Target, a class I SAM-dependent methyltransferase from Bacillota: MKKQDVKEAINELKRVLKPGGLLFVNFLTIKDFRVGDGVDLGEHQYEQMEDDELVIHSYYDYHEADSMFDDMQLIYKEDRVLERKFEGEWIRQGFIDYIYKK

Starting design, a 94-residue minibinder: RPFSGRVDVYTARVPAGGARAVLAALAARALRRAARRRPRRRLDELEQQIEQNRPLLDLLDQYGPDVELVIPVVLTEKGGSVLFAVIIQVDDDQ

Predicted complex (target, then binder):
């Protein structure tokens, strides 16, 4: 999903979220092993082959997504790297988790 | 360049102690609706995120059975995408 489409999806989630409700959301980070694979669309956005399907993955820097949530209360933020074996290959996945309150 | 897709949501009420199972089921349904092909890697990634994400799991345990889980599916003409997100709404708040 391109970053502009992510922003619009987040705006729709904010619309659905009731006052006092909590939003957990997770993004891929630029620490992910897939960064640089496929067709470079700019801004760490790539069209990549995954599960025999072309998909668009967007990868975020640590602060890049913060501005999407200026109107919410930050509860939790964590930058994580997971290293594990998948289908015989060592992979390094980069995530950033947010928990916000409306 | 306006956003031309839509966001559909999957919702469920969560019984006591069932938050992980409900979350996993809703998220898997969202992914299968979005993908054109069997989403092996994306399903594996989602399962790992649910199993190993202590902040999310602690949050779900804290709120217990009085919550509504909401998982988005973003659908476009070219195919669907899933943003891994969870909304926790408490019915009796305000």
């Amino acid at each position: 999903m391109k970053k502009q489409d992510v922003k619009e999806a987040i705006n729709e989630l904010k619309r659905v979220l009731k006052p006092g409700g909590l939003l957990f959301v997770n993004f891929l980070t630029i620490k992910d092993f897939r960064v640089g694979d496929g067709v470079d669309l700019g801004e760490h956005q790539y069209e990549q082959m995954e599960d025999d399907e072309l998909v668009i993955h967007s990868y975020y820097d640590y602060h890049e997504a913060d501005s999407m949530f200026d109107d919410m209360q930050l509860i939790y933020k964590e930058d994580r790297v997971l290293e594990r074996k998948f289908e015989g290959e060592w992979i390094r996945q980069g995530f950033i988790d947010y928990i916000y309150k409306k | 360049r306006p956003f031309s897709g839509r966001v559909d949501v999957y919702t469920a009420r969560v019984p006591a102690g069932g938050a992980r199972a409900v979350l996993a089921a809703l998220a898997a349904r969202a992914l299968r609706r979005a993908a054109r092909r069997r989403p092996r890697r994306r399903l594996d990634e989602l399962e790992q995120q649910i199993e190993q994400n202590r902040p999310l799991l602690d949050l779900l345990d804290q709120y217990g059975p009085d919550v509504e889980l909401v998982i988005p599916v973003v659908l476009t003409e070219k195919g669907g995408s899933v943003l891994f997100a969870v909304i926790i709404q408490v019915d009796d708040d305000q």

The binder's third strand paired with the target strand carrying Leu22, Phe24 and Asn26. Its second helix lay across the target's sheet, from Ile99 past Phe95 to a charged region around Asp51 and Arg84. All structures and changes in binding described here were computed, not measured. Residues below belong to the binder unless assigned to the target.

## Mutant 1

Proline 72 to leucine, phenylalanine 84 to lysine and glutamine 89 to asparagine sharply decreased predicted affinity from the start. No reliable pose emerged. On the pairing strand, Phe84 had rested against target Phe24, an aromatic surface probably ill suited to a charged lysine.

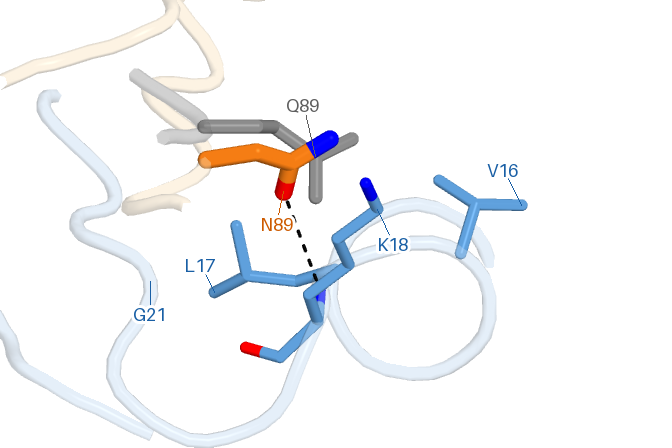
Glutamine 89 to asparagine near target Val16, Leu17 and Lys18, with the old side chain gray, the new orange and target residues blue. Here and below, any dashes link polar atoms that lie close in one sampled model; the discussion ignores those that don't recur across predictions.

## Mutant 2

With arginine 36 to tyrosine, glutamine 49 to valine, serine 81 to phenylalanine and glutamine 89 to aspartate, the modelled interface deteriorated greatly. The binder's placement became uncertain. Valine cannot reproduce Gln49's side-chain hydrogen bond to target Asn26, and aspartate lacks the amide through which Gln89 bonded to the target backbone.

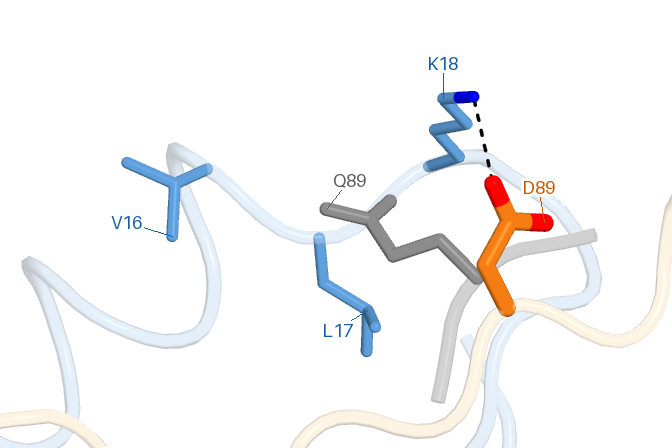
Glutamine 89 to aspartate near target Val16, Leu17 and Lys18.

## Mutant 3

Phenylalanine 3 to tyrosine, arginine 36 to asparagine, arginine 42 to tyrosine and valine 74 to leucine decreased predicted affinity. Tyr3 and Leu74 reached target Ala9, but position 3 lost its backbone hydrogen bond to target Glu8. The shorter Asn36 left target Glu53, and Asp44's salt bridge to target Arg84 disappeared.

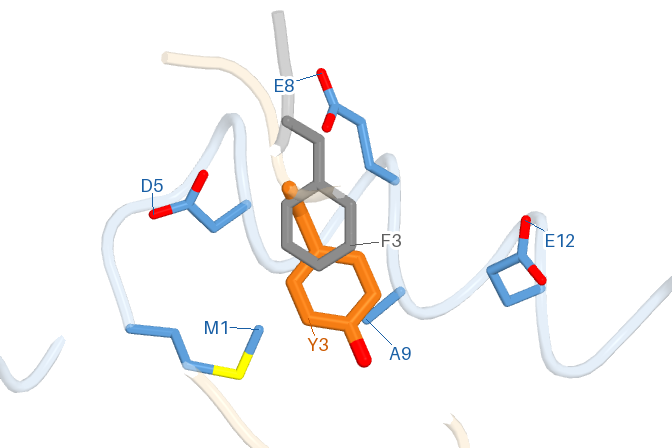
Phenylalanine 3 to tyrosine near target Asp5, Glu8 and Ala9.

## Mutant 4

Arginine 38 to lysine, leucine 56 to tryptophan and phenylalanine 84 to valine made binding far less likely, by the model. No dependable complex was found. Leu56 and Phe84 had both touched target Phe24, so enlarging one while shrinking the other may have spoiled that fit.

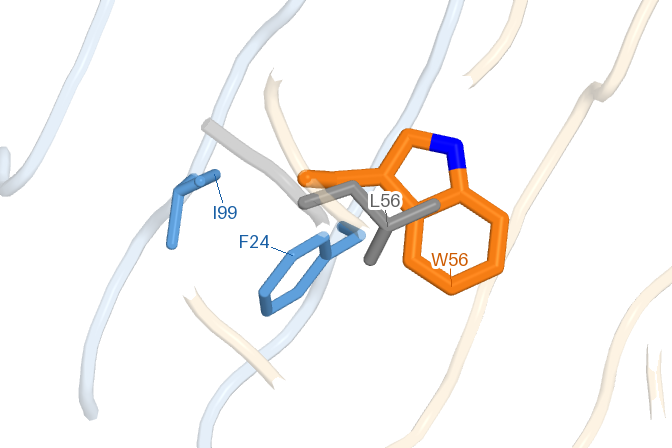
Leucine 56 to tryptophan near target Phe24 and Ile99.

## Mutant 5

After phenylalanine 3 to valine, arginine 41 to glutamine and phenylalanine 84 to leucine, predicted affinity decreased steeply. The small Val3 lost target Asp5 and Glu8, and the uncharged Gln41 lost target Glu50 and Phe86. Leu84 kept its strand pairing and contact with target Phe24, although it stopped packing against target Asn26.

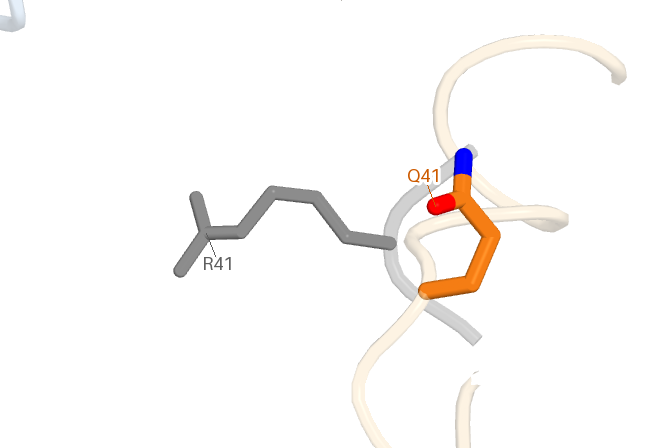
Arginine 41 to glutamine, with the old binder laid onto the new pose.

## Mutant 6

Proline 2 to isoleucine, arginine 36 to glutamate and arginine 37 to histidine caused the modelled interface to deteriorate. Positions 36 and 37, in the first helix, lost target Glu53, while Arg40 and Arg41 lost backbone hydrogen bonds to target Asp51. Reduced positive charge may have suited this acidic patch poorly.

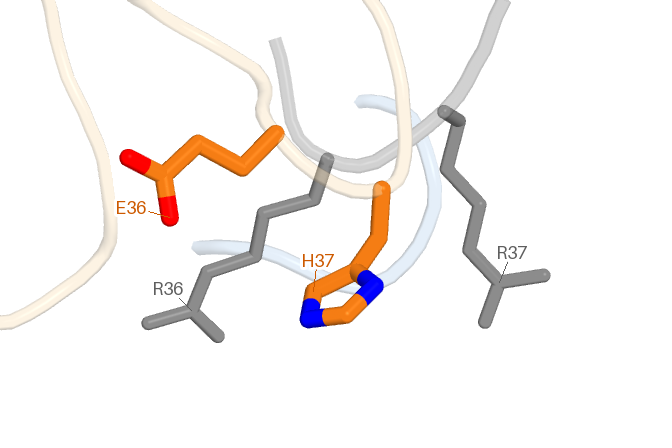
Arginine 36 to glutamate and arginine 37 to histidine, with the old binder overlaid on the new pose.

## Mutant 7

The design with threonine 11 to leucine, proline 39 to arginine, arginine 41 to leucine and glutamine 89 to aspartate was much less likely to bind, by the model. It could not be placed reliably, leaving the cause unresolved. Of the replaced residues, only Arg41 and Gln89 had made substantial contacts.

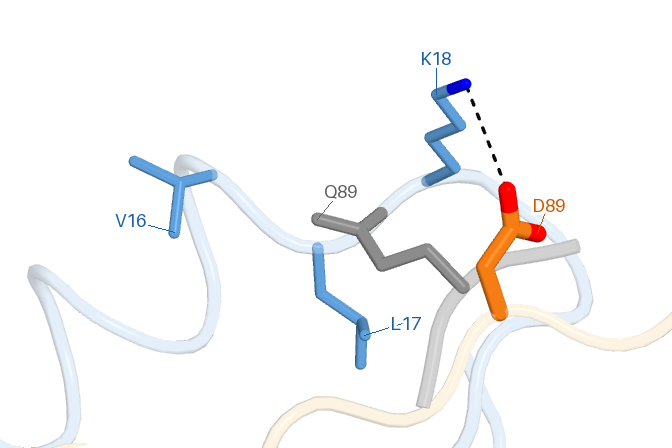
Glutamine 89 to aspartate beside target Val16, Leu17 and Lys18.

## Mutant 8

Glutamate 45 to aspartate, tyrosine 63 to phenylalanine and glutamine 89 to asparagine left predicted affinity essentially unchanged. Similar chemistry apparently sufficed: position 45 switched its salt bridge from target Arg34 to Arg84, Phe63 still touched target Leu22, and Asn89 bonded to the backbone of target Val16 and Lys18. The start remained the running best.

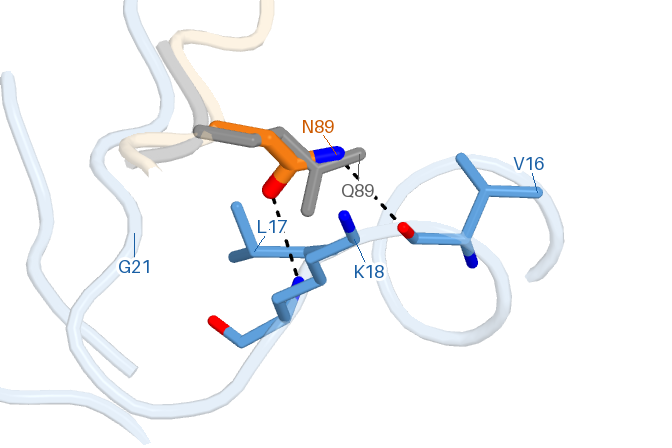
Glutamine 89 to asparagine beside target Val16, Leu17 and Lys18.

## Mutant 9

With asparagine 53 to alanine, leucine 59 to isoleucine and valine 82 to isoleucine, the modelled interface improved, and all three entered the running best. Ala53 gave up a hydrogen bond to target Asp97 but stayed against target Phe24, while Ile59 and Ile82 behaved like their predecessors. These contacts did not explain the gain, though Arg42's new salt bridge to target Asp51 may have contributed.

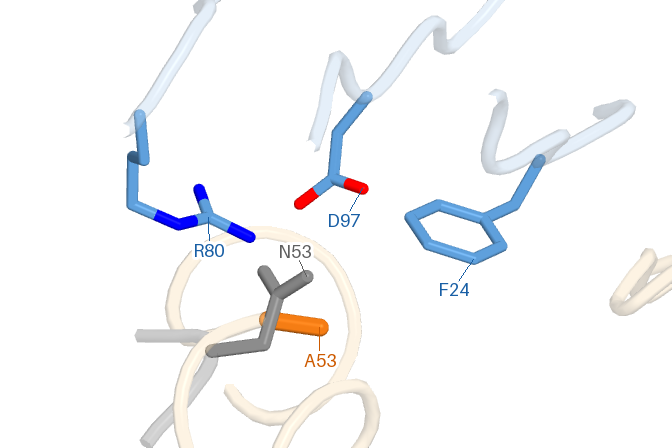
Asparagine 53 to alanine near target Phe24, Arg80 and Asp97.

## Mutant 10

Arginine 38 to methionine, proline 39 to arginine, alanine 53 to asparagine and valine 70 to aspartate greatly decreased predicted affinity against the new running best. Loop positions 38 and 39 no longer grazed target Asp51, and Asn53 did not recover its hydrogen bond. Asp70 introduced a possibly costly charge where valine had brushed hydrophobic target Leu13.

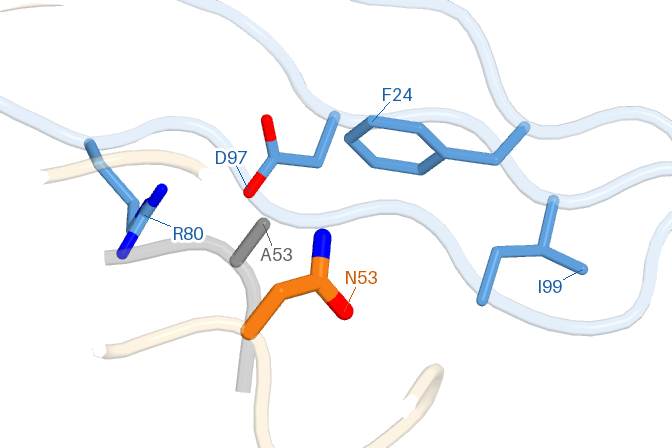
Alanine 53 to asparagine near target Phe24, Arg80 and Asp97.

## Mutant 11

Following glutamine 52 to arginine, threonine 76 to phenylalanine and glycine 79 to aspartate, the modelled interface deteriorated severely. In a shifted pose, Arg52 reached target Asn26 and Phe95, but neither Phe76 nor Asp79 made lasting contact. Replacing the flexible glycine may have strained its loop.

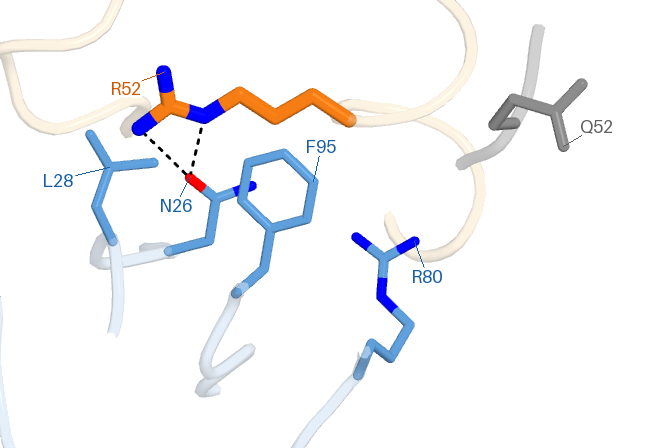
Glutamine 52 to arginine near target Asn26, Arg80 and Phe95, with the old binder overlaid on the new pose.

## Mutant 12

Arginine 36 to glutamate, isoleucine 59 to phenylalanine, isoleucine 88 to phenylalanine and aspartate 91 to glutamate made binding far less likely, by the model. No trustworthy pose resulted. Both isoleucines had lain against target Leu22, where larger rings may have crowded the strand pairing.

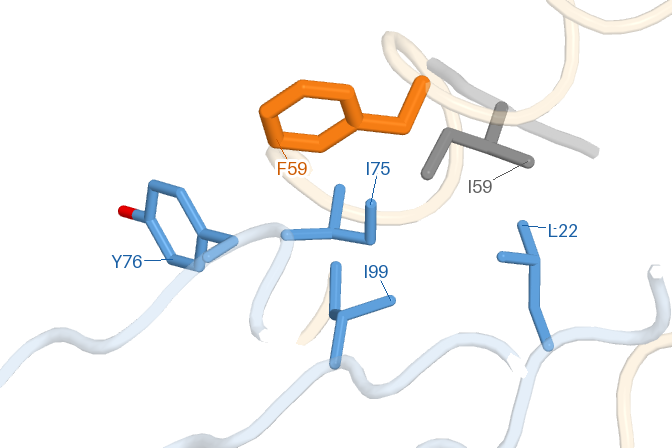
Isoleucine 59 to phenylalanine near target Leu22, Tyr76 and Ile99.

## Mutant 13

Arginine 41 to methionine, leucine 56 to methionine and aspartate 92 to serine brought a large decrease in predicted affinity. Met56 still met target Phe24, but the pose moved. The neutral replacements removed salt bridges from Arg41 to target Glu50 and from Asp92 to target Lys18, which may have helped position the binder.

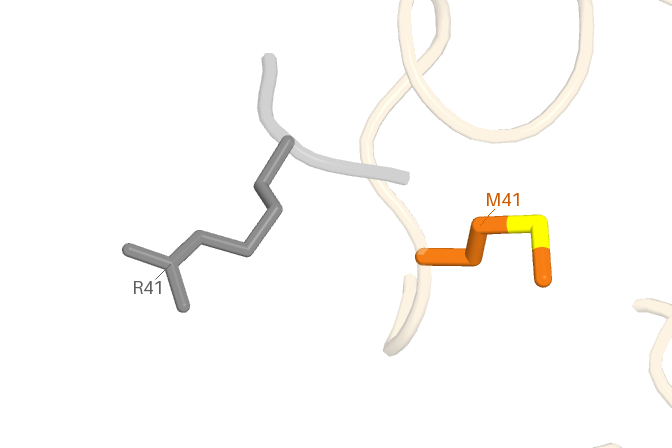
Arginine 41 to methionine, with the old binder laid onto the new pose.

## Mutant 14

With alanine 34 to asparagine, aspartate 44 to serine, valine 70 to methionine and phenylalanine 84 to serine, the modelled interface deteriorated sharply. The binder shifted, and Ser44 lost target Arg84 and Phe86. Ser84 retained backbone pairing but lost target Phe24, suggesting that small polar side chains covered these surfaces poorly.

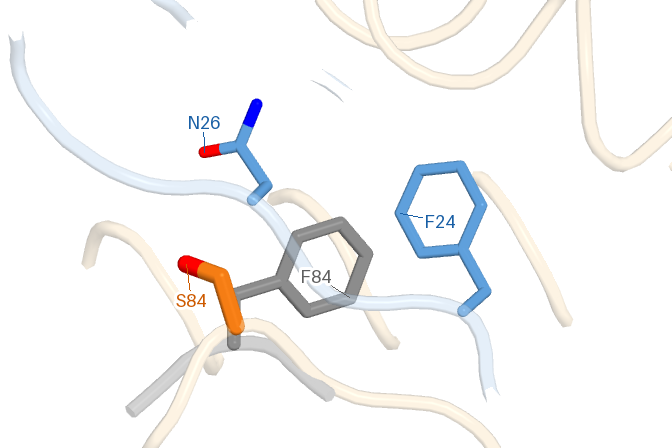
Phenylalanine 84 to serine near target Phe24 and Asn26.

## Mutant 15

Glutamine 49 to arginine, glutamine 52 to arginine, threonine 76 to phenylalanine and isoleucine 88 to valine greatly increased predicted affinity, and all four joined the running best. Arg49 extended the hydrogen bonding to target Asn26. Arg52 lay along target Leu82 and Phe95 and formed a salt bridge with target Asp97, perhaps offsetting the like charge of nearby target Arg80.

Where Thr76 had only skimmed target Asp5, the ring of Phe76 settled against target Met1, Ala9, Glu12 and Leu13. Val88 preserved the pairing with target Leu22. Arg52 and Phe76 had also appeared in mutant 11, so any benefit apparently depended on the accompanying edits.

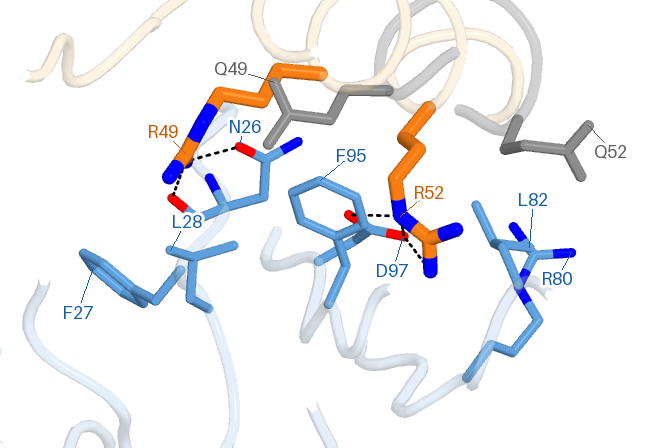
Glutamine 49 to arginine and glutamine 52 to arginine near target Asn26, Arg80, Phe95 and Asp97.

## Mutant 16

After aspartate 44 to tryptophan, glutamine 48 to tryptophan, alanine 85 to isoleucine and isoleucine 87 to valine, binding was much less likely, by the model. Trp44 gained target Ile91, Trp48 bonded to target Gln93, and the strand residues kept their partners. Losing salt bridges from Asp44 to target Arg84 and from Arg40 to target Glu87 may have outweighed the additions.

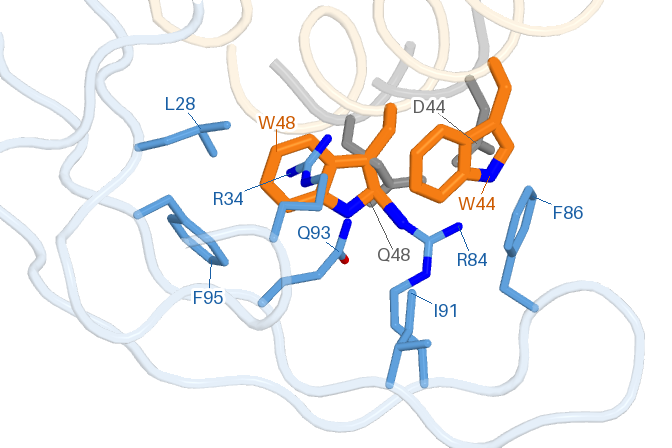
Aspartate 44 to tryptophan and glutamine 48 to tryptophan near target Arg84, Phe86 and Phe95.

## Mutant 17

Arginine 42 to glycine, tyrosine 63 to tryptophan, phenylalanine 84 to glutamate and alanine 85 to isoleucine made the modelled interface deteriorate greatly. The pose changed, with Gly42 losing target Val55 and Trp63 meeting target Leu22. Glycine may have loosened the second helix, and Glu84 set a charge against nonpolar target Phe24.

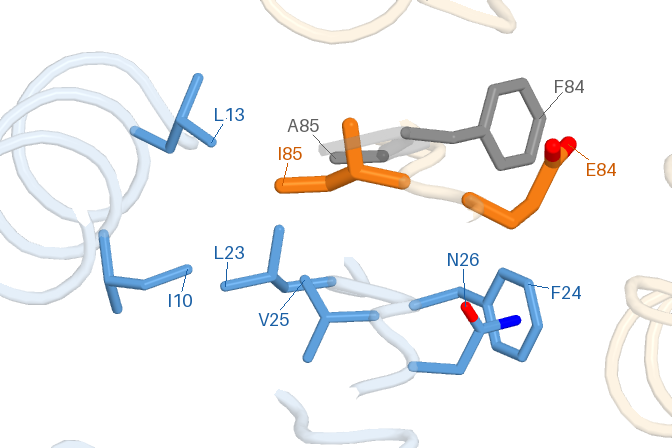
Phenylalanine 84 to glutamate and alanine 85 to isoleucine near target Leu13, Phe24 and Val25.

## Mutant 18

With proline 2 to alanine, glutamate 45 to tyrosine, arginine 49 to glutamate and lysine 78 to phenylalanine, predicted affinity decreased sharply. The binder moved, losing salt bridges from Glu45 to target Arg34 and from Lys78 to target Asp5, while Glu49 scarcely reached target Asn26. New aromatic packing apparently did not compensate.

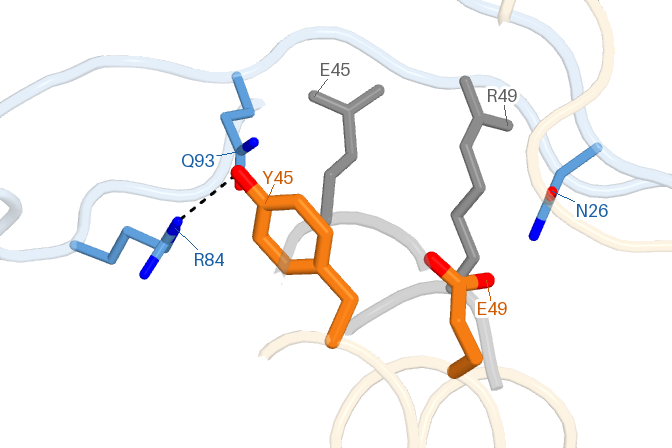
Glutamate 45 to tyrosine and arginine 49 to glutamate near target Asn26, Arg84 and Gln93, with the old binder overlaid on the new pose.

## The resulting design

Mutant 15, which retained the edits of mutant 9, was the best overall, with a confidently modelled interface and far higher predicted affinity than the start.

Final sequence: RPFSGRVDVYTARVPAGGARAVLAALAARALRRAARRRPRRRLDELEQRIERARPLLDILDQYGPDVELVIPVVLFEKGGSILFAVIVQVDDDQ

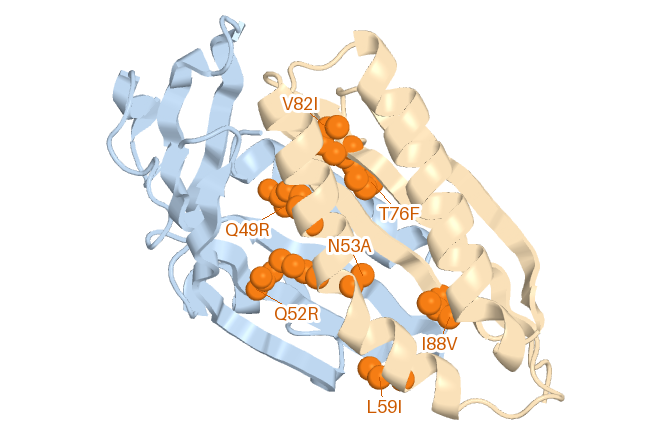
The final complex, with the target pale blue, the binder pale orange and side chains differing from the start as orange spheres.

Because edits always came in groups, preferences at single positions remained inferences. The predictions favored a strand paired through Val86 and Val88 with target Phe24 and Leu22, surrounded by hydrophobic packing: Phe84 and a small Ala53 on target Phe24, aliphatic Leu56 and Ile59 on target Ile99, and Phe76 against target Ala9 and Leu13. An amide at position 89 suited the target backbone at Val16 and Lys18.

Along the second helix, they favored Arg41 beside target Glu50 and Asp51, acids at 44 and 45 facing target arginines, and long, hydrogen-bonding arginines at 49 and 52 reaching target Asn26 and Asp97. They disfavored combinations that replaced Phe84 or Arg41, put aspartate at 79 or 89, placed large rings at 56, 59 or 88, or traded salt bridges for aromatic bulk.